Student: How does a binder grip a helical site where glycines leave backbone exposed among greasy side chains and a few acids? Our target is a 14-3-3 domain-containing protein from Rotaria sordida: MPAAHPIRLGQALGFATFYYEILNARELACHLAKEAFDDALAELDTLNEDSYKDSISLMQLLRDNLTLWTNDAFNNNDVNQLEEH

The starting minibinder has 94 residues: MSQIEELKKLKDEAYERGDLGLALVYAMMIIIATASADDKERLKAGKEYAKILPDKEYAKEMIAVLDEAAKNPDPKLAEKLFKKLEEVLKKLNQ

In silico complex, binder last:
Amino acid sequence: MPAAHPIRLGQALGFATFYYEILNARELACHLAKEAFDDALAELDTLNEDSYKDSISLMQLLRDNLTLWTNDAFNNNDVNQLEEH
Amino acid sequence: MSQIEELKKLKDEAYERGDLGLALVYAMMIIIATASADDKERLKAGKEYAKILPDKEYAKEMIAVLDEAAKNPDPKLAEKLFKKLEEVLKKLNQ
């Protein structure tokens, strides 16, 4: 299944959200969301017109979540993350 | 909050055009996103998920995995959930 296919993007978004909301694994959630977004961006030309709108919407959701989750981490744990590693 | 409402809109649009696989994916994302929400919202999300599935037993299994994950966070539960979703999507596409 191509990286830009909306089902693959939706599963990636669901998986990243599972890590963020349920497992409280913010860094992994951000990694999964960014990886899915970047892979989809590289393969957008593989979509037909029927899939294109859902793929774009899902990529926007991935980007919005990534921004929110990264901003949250930056505000809350920036110094602690650097020191603990 | 606004993500959940966007997901509901996407789910309804996919369902209305007959794209049940995508509607199912959106419904699952709503369930995951409501894991920290109140019980009423979680129940509503679960009912919408069950409407799309070809087998109500599968809906019960998926919701049970999410409920366990909320109590005992474990990456293996995420993998289990993902594999079950793939199985359901294959059934919808036959």

Tutor: It has to match both shape and polarity. Every structure here is computed, as is every effect on binding, with nothing measured. Each round changes the binder and compares it with the parent sequence, the best so far.

Student: What comes of histidine in place of Arg17, glycine in place of Ala33, and methionines in place of Leu77 and Ala78?

Tutor: The variant underperforms badly in silico. Arg17 had a salt bridge to target Asp54, and Ala78 nestled against target Phe15 and Phe18. No reliable complex emerges, so the cause is unresolved.

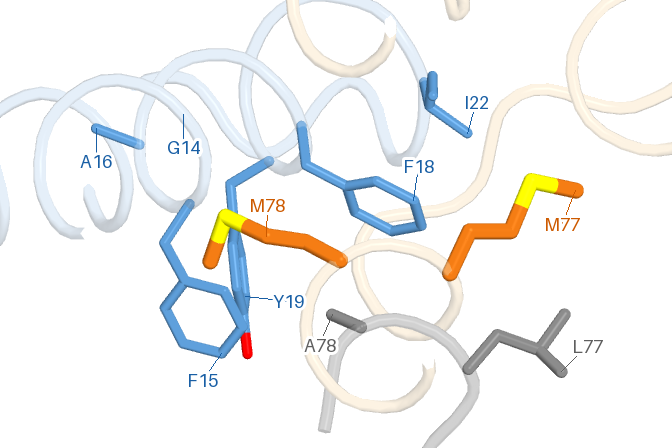
Methionines in place of Leu77 and Ala78, overlaid on the parent pose near target Phe18, with old side chains gray, new ones orange and target residues blue. The close-ups each come from a single predicted structure, whose polar contacts are dashed; only those that persist from model to model count as bonds in the text.

Student: And tryptophan in place of Leu10, with histidines in place of Arg17 and Glu86?

Tutor: That also greatly underperforms, with no dependable placement. Histidine may forfeit the salt bridge, or tryptophan may crowd target Ser57, where Leu10 rested.

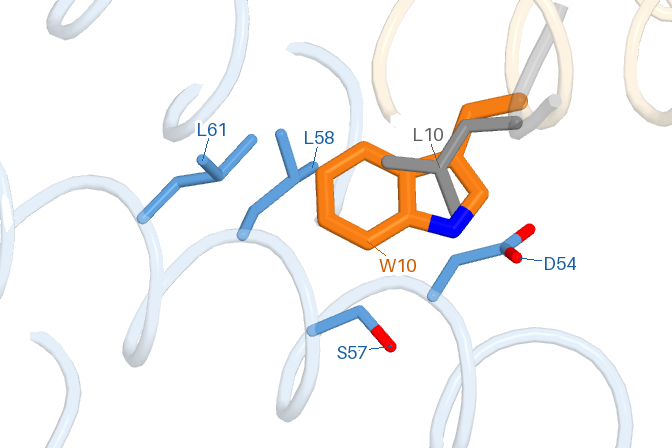
Tryptophan in place of Leu10, near target Ser57 and Leu61.

Student: Alanine in place of Gln3 and lysine in place of Glu86?

Tutor: The pair underperforms heavily. Gln3 hydrogen-bonded to target Asn65, and Glu86 grazed target Gln11. The new geometry is too uncertain to implicate either.

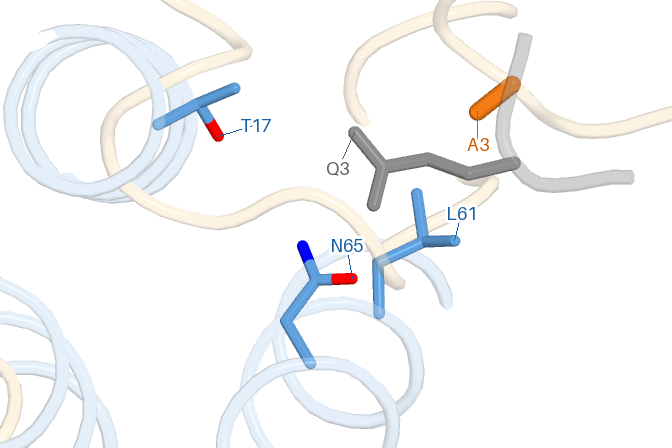
Alanine in place of Gln3, overlaid on the parent pose near target Asn65.

Student: What about phenylalanine in place of Leu7 and leucine in place of Ala78?

Tutor: In silico, it underperforms by far and docks unreliably. Larger side chains may not fit where Leu7 met target Leu61 and Ala78 met the target's phenylalanines.

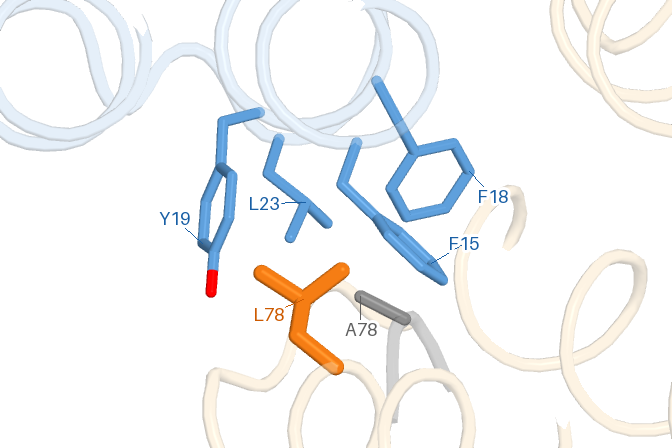
Leucine in place of Ala78, near target Phe15 and Phe18.

Student: Tyrosine in place of Gln3, isoleucine in place of Asp74, methionine in place of Leu77 and tryptophan in place of Leu81?

Tutor: These underperform severely, leaving the complex uncertain. Leu81 lay against target Phe18, so crowding there is one possibility among several.

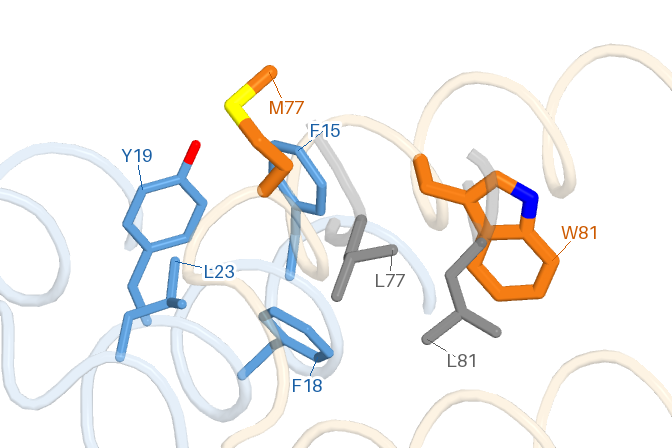
Tryptophan in place of Leu81 and methionine in place of Leu77, overlaid on the parent pose near target Phe18.

Student: Methionine in place of Glu6, phenylalanine in place of Leu66, serine in place of Ala69 and asparagine in place of Leu89?

Tutor: This round underperforms. Leu66 and Ala69, on the fourth helix, both met target Phe18. That fit may suffer, though no trustworthy structure shows it.

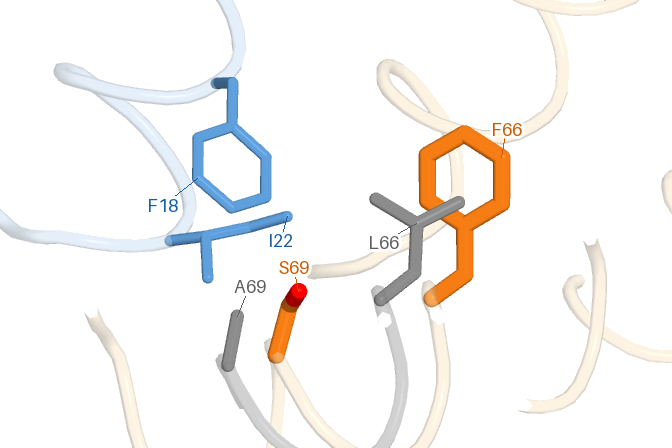
Serine in place of Ala69 and phenylalanine in place of Leu66, near target Phe18.

Student: Arginine in place of Leu22 and tryptophan in place of Pro73?

Tutor: They underperform by a wide margin, without a clear docking. Leu22 covered target Pro6 and Ile7, plausibly poor company for a charge, while Pro73 touched target Leu23.

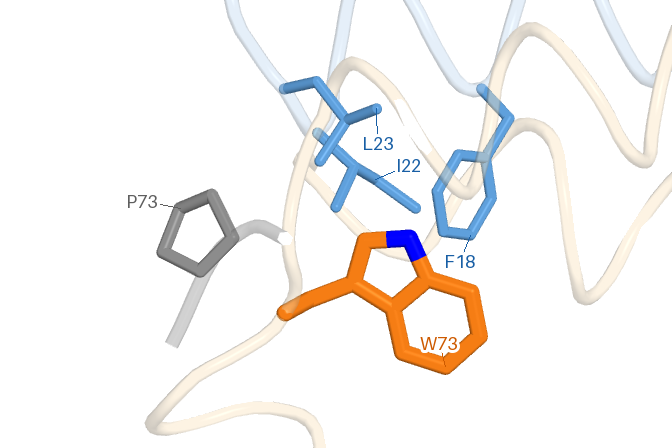
Tryptophan in place of Pro73, overlaid on the parent pose near target Leu23.

Student: Arginine in place of Ala33, alanine in place of Asp74, glutamine in place of Leu77 and histidine in place of Phe82?

Tutor: The set sharply underperforms in silico. Of these, only Phe82 made substantial contact, with target Phe15. Polar histidine may serve less well, but the new arrangement is unclear.

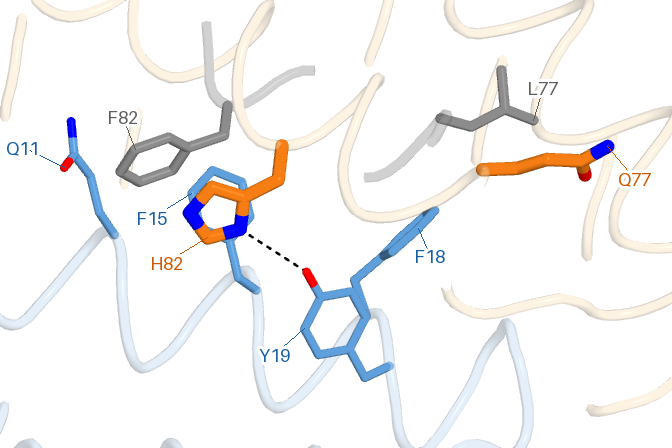
Histidine in place of Phe82 and glutamine in place of Leu77, near target Phe15 and Phe18.

Student: Tryptophan in place of Ile32, alanine in place of Pro75 and serine in place of Ala78?

Tutor: Again the variant greatly underperforms and lacks a credible placement. Ile32 fitted against target Gly14, Thr17 and Phe18, where an indole ring may be too large.

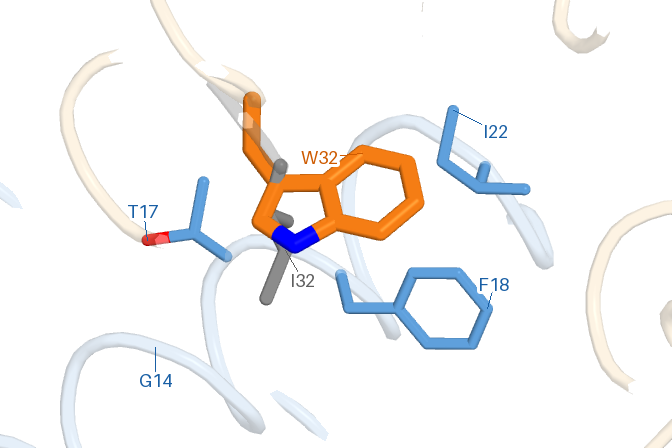
Tryptophan in place of Ile32, near target Gly14, Thr17 and Phe18.

Student: Threonine in place of Val25 and asparagine in place of Met29?

Tutor: This outperforms in silico and becomes the parent sequence. On the second helix, Met29 lay across target Gly10, Leu13 and Leu58. Asn29 still meets that Leu13 and hydrogen-bonds to the backbone of target Gly10 and Gly14. Thr25 keeps valine's contact with target Gly10 but loses Ile7. Glycine leaves backbone accessible to a short amide, which may explain the gain, though neither change is tested alone.

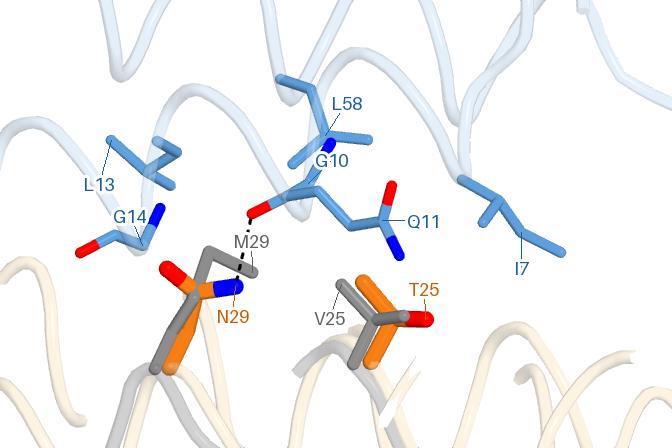
Asparagine in place of Met29 and threonine in place of Val25, near target Gly10 and Gly14.

Student: Lysine in place of Glu6, glutamine in place of Leu85 and asparagine in place of Glu86?

Tutor: Together they outperform by a wide margin, and all carry forward. Lys6 retains the contact with target Leu61 and adds a salt bridge to target Asp64: its hydrocarbon stem suits one, its positive tip the other. Asn86 turns a glancing contact with target Gln11 into a hydrogen bond, while Gln85, like leucine, only skims it. Either new bond could contribute.

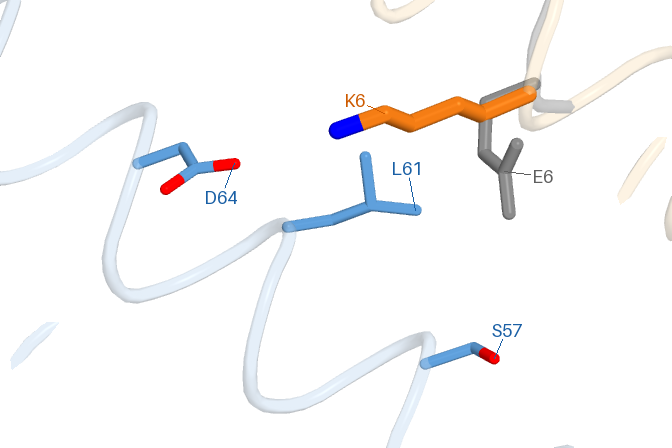
Lysine in place of Glu6, near target Leu61 and Asp64.

Student: Alanine in place of Gln3 and serine in place of Asn93?

Tutor: The pair outperforms and is kept, though the contacts don't explain why. Ala3 loses the hydrogen bond to target Asn65 and most contact with target Leu61, the Lys6 bridge drops out, and neither residue at 93 steadily meets the target. The same alanine appeared in a poor variant earlier, so context evidently matters.

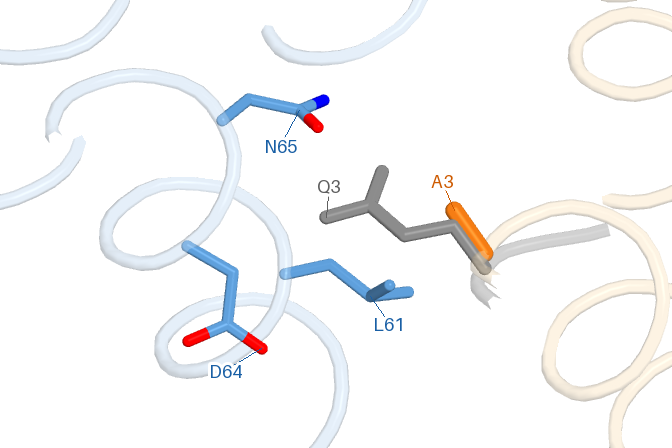
Alanine in place of Gln3, near target Leu61 and Asn65.

Student: Phenylalanine in place of Met28, threonine in place of Ser36, and glutamates in place of Lys40 and Asn86?

Tutor: In silico these outperform, giving a new parent sequence. Thr36, in a loop, hydrogen-bonds to target Glu21, which serine only brushed. Phe28 now grazes target Gln11, the restored Glu86 gives up the bond to it, and position 40 stays off the interface. Phe82 gains target Phe18, while Leu22 and Ala78 lose target Ile7 and Phe15 respectively. No single change can claim the credit.

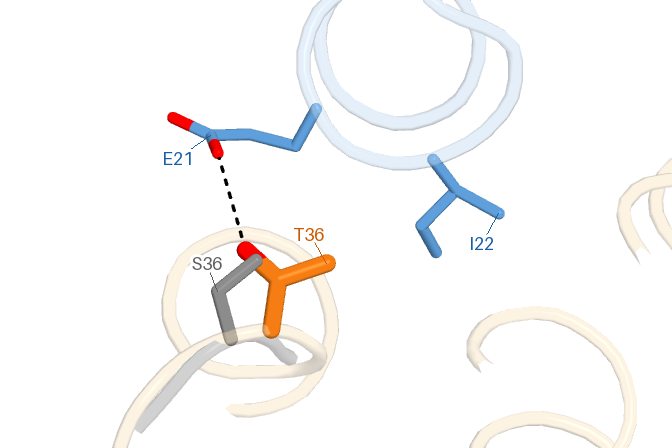
Threonine in place of Ser36, near target Glu21.

Student: Tryptophan in place of Leu7 and leucine in place of Phe28?

Tutor: That underperforms heavily. Trp7 reaches target Leu13 as well as Leu61, but Leu28 loses touch. Tyr26 also loses its hydrogen bond to target Asp54, and binder Asp19 comes close to that acid. The bulky ring may shift the binder, bringing like charges together.

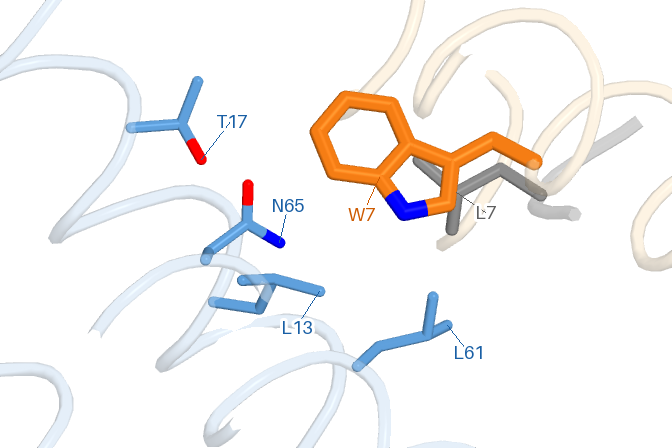
Tryptophan in place of Leu7, near target Leu13 and Leu61.

Student: Alanine in place of Ile32 and glycine in place of Ala35?

Tutor: The trimmed binder greatly underperforms. Ala32 keeps target Thr17 and Phe18 but no longer reaches Gly14, and Gly35 scarcely meets target Ile22, where alanine rested. Pro75 and Phe82 lose contacts too, suggesting looser packing overall.

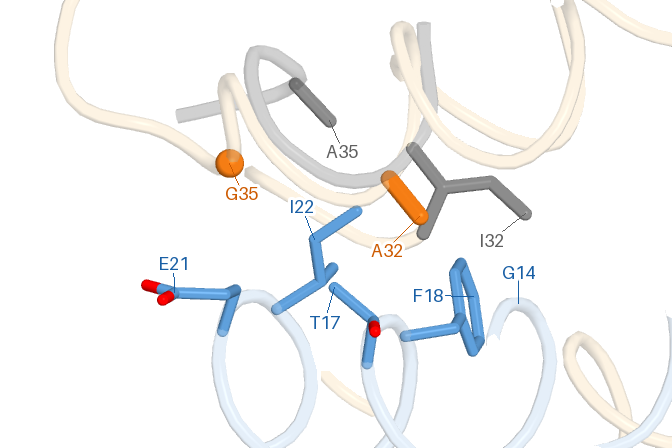
Alanine in place of Ile32 and glycine in place of Ala35, near target Gly14 and Ile22.

Student: Aspartate in place of Ala33 and methionine in place of Glu86?

Tutor: It underperforms in silico, although Met86 sits more fully against target Gln11. Ala33 bordered target Thr17 and Glu21, whereas Asp33 brushes only the threonine, perhaps because the acids repel.

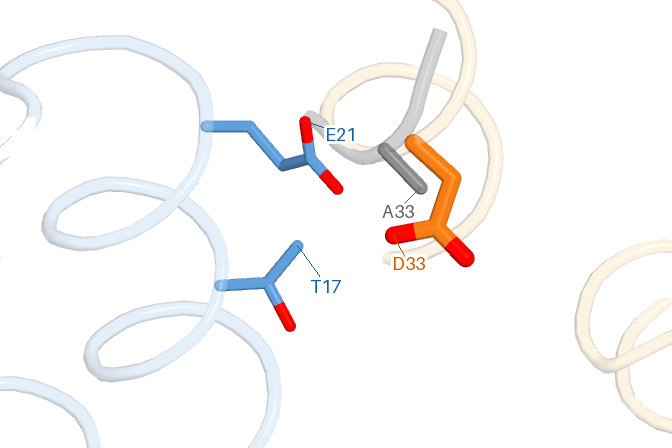
Aspartate in place of Ala33, near target Thr17 and Glu21.

Student: Isoleucine in place of Pro75 and leucine in place of Phe82?

Tutor: These underperform severely. Position 75 trades target Leu23 for Tyr19. Phe82 spanned target Gly14, Phe15 and Phe18, but leucine holds only Phe15, so the broad ring probably covers this patch better.

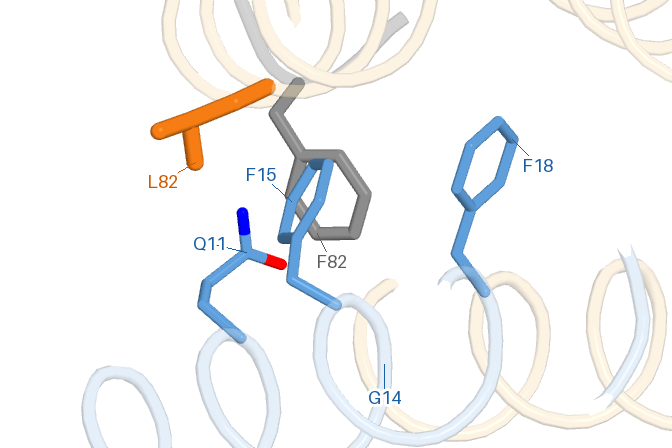
Leucine in place of Phe82, near target Gly14, Phe15 and Phe18.

Student: Lysine in place of Pro73 and asparagine in place of Asp74?

Tutor: The altered loop underperforms. Proline sat snugly on target Leu23, while Lys73 merely skims it and its neighbours, and Asn74 stays peripheral. Proline's compact, rigid ring may be missed.

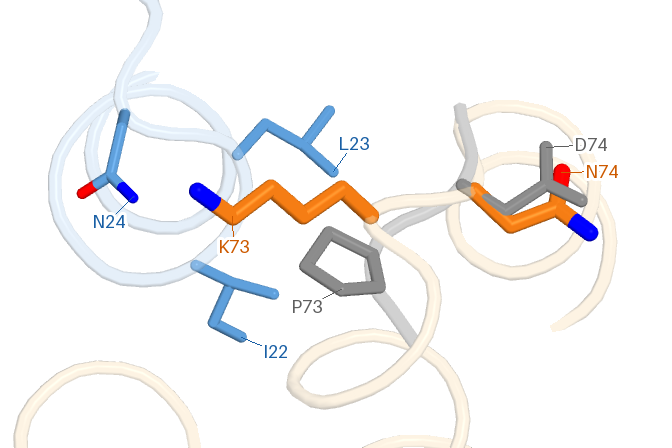
Lysine in place of Pro73 and asparagine in place of Asp74, near target Leu23.

Student: Tyrosine in place of Leu22, phenylalanine in place of Asn29 and tryptophan in place of Gln85?

Tutor: They underperform badly in silico, with no reliable complex. Phenylalanine cannot reproduce Asn29's hydrogen bonds to the target backbone, and any of these rings might crowd the interface.

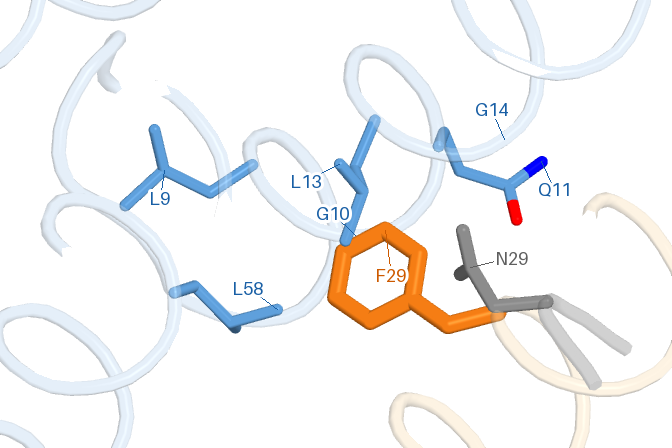
Phenylalanine in place of Asn29, overlaid on the parent pose near target Gly10 and Gly14.

Student: Which design is best overall?

Tutor: The one from round thirteen, which far outperforms the start in silico and has a confidently predicted interface: MSAIEKLKKLKDEAYERGDLGLALTYAFNIIIATATADDEERLKAGKEYAKILPDKEYAKEMIAVLDEAAKNPDPKLAEKLFKKQEEVLKKLSQ

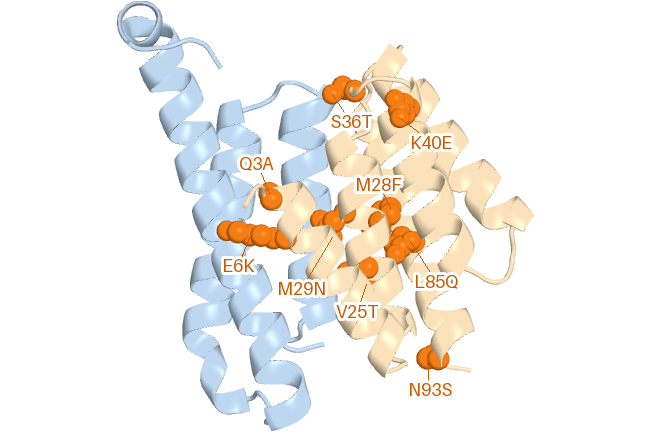
The final complex, with the target pale blue, the binder pale orange and side chains that differ from the start as orange spheres.

Student: So what does this target want?

Tutor: The predictions favor small polar side chains over the target's Gly10, with Thr25 resting there and Asn29 bonding to the backbone. They favor nonpolar cover around target Phe18, from Ile32, Leu66, Ala69, Ala78, Leu81 and aromatic Phe82. Ala35 meets target Ile22, Pro73 and Pro75 meet target Leu23, and Leu7 meets target Leu61.

The target's acids take positive or hydrogen-bonding partners: binder Arg17 and Tyr26 for Asp54, binder Thr36 for Glu21, and binder Lys6 for Asp64, a bridge present again in the final model.

The predictions discourage extra bulk at binder positions 7 and 78, resizing Ile32, an acid at 33, and replacing Asn29, Phe82 or those prolines. Since the changes all came in groups, each preference remains an inference.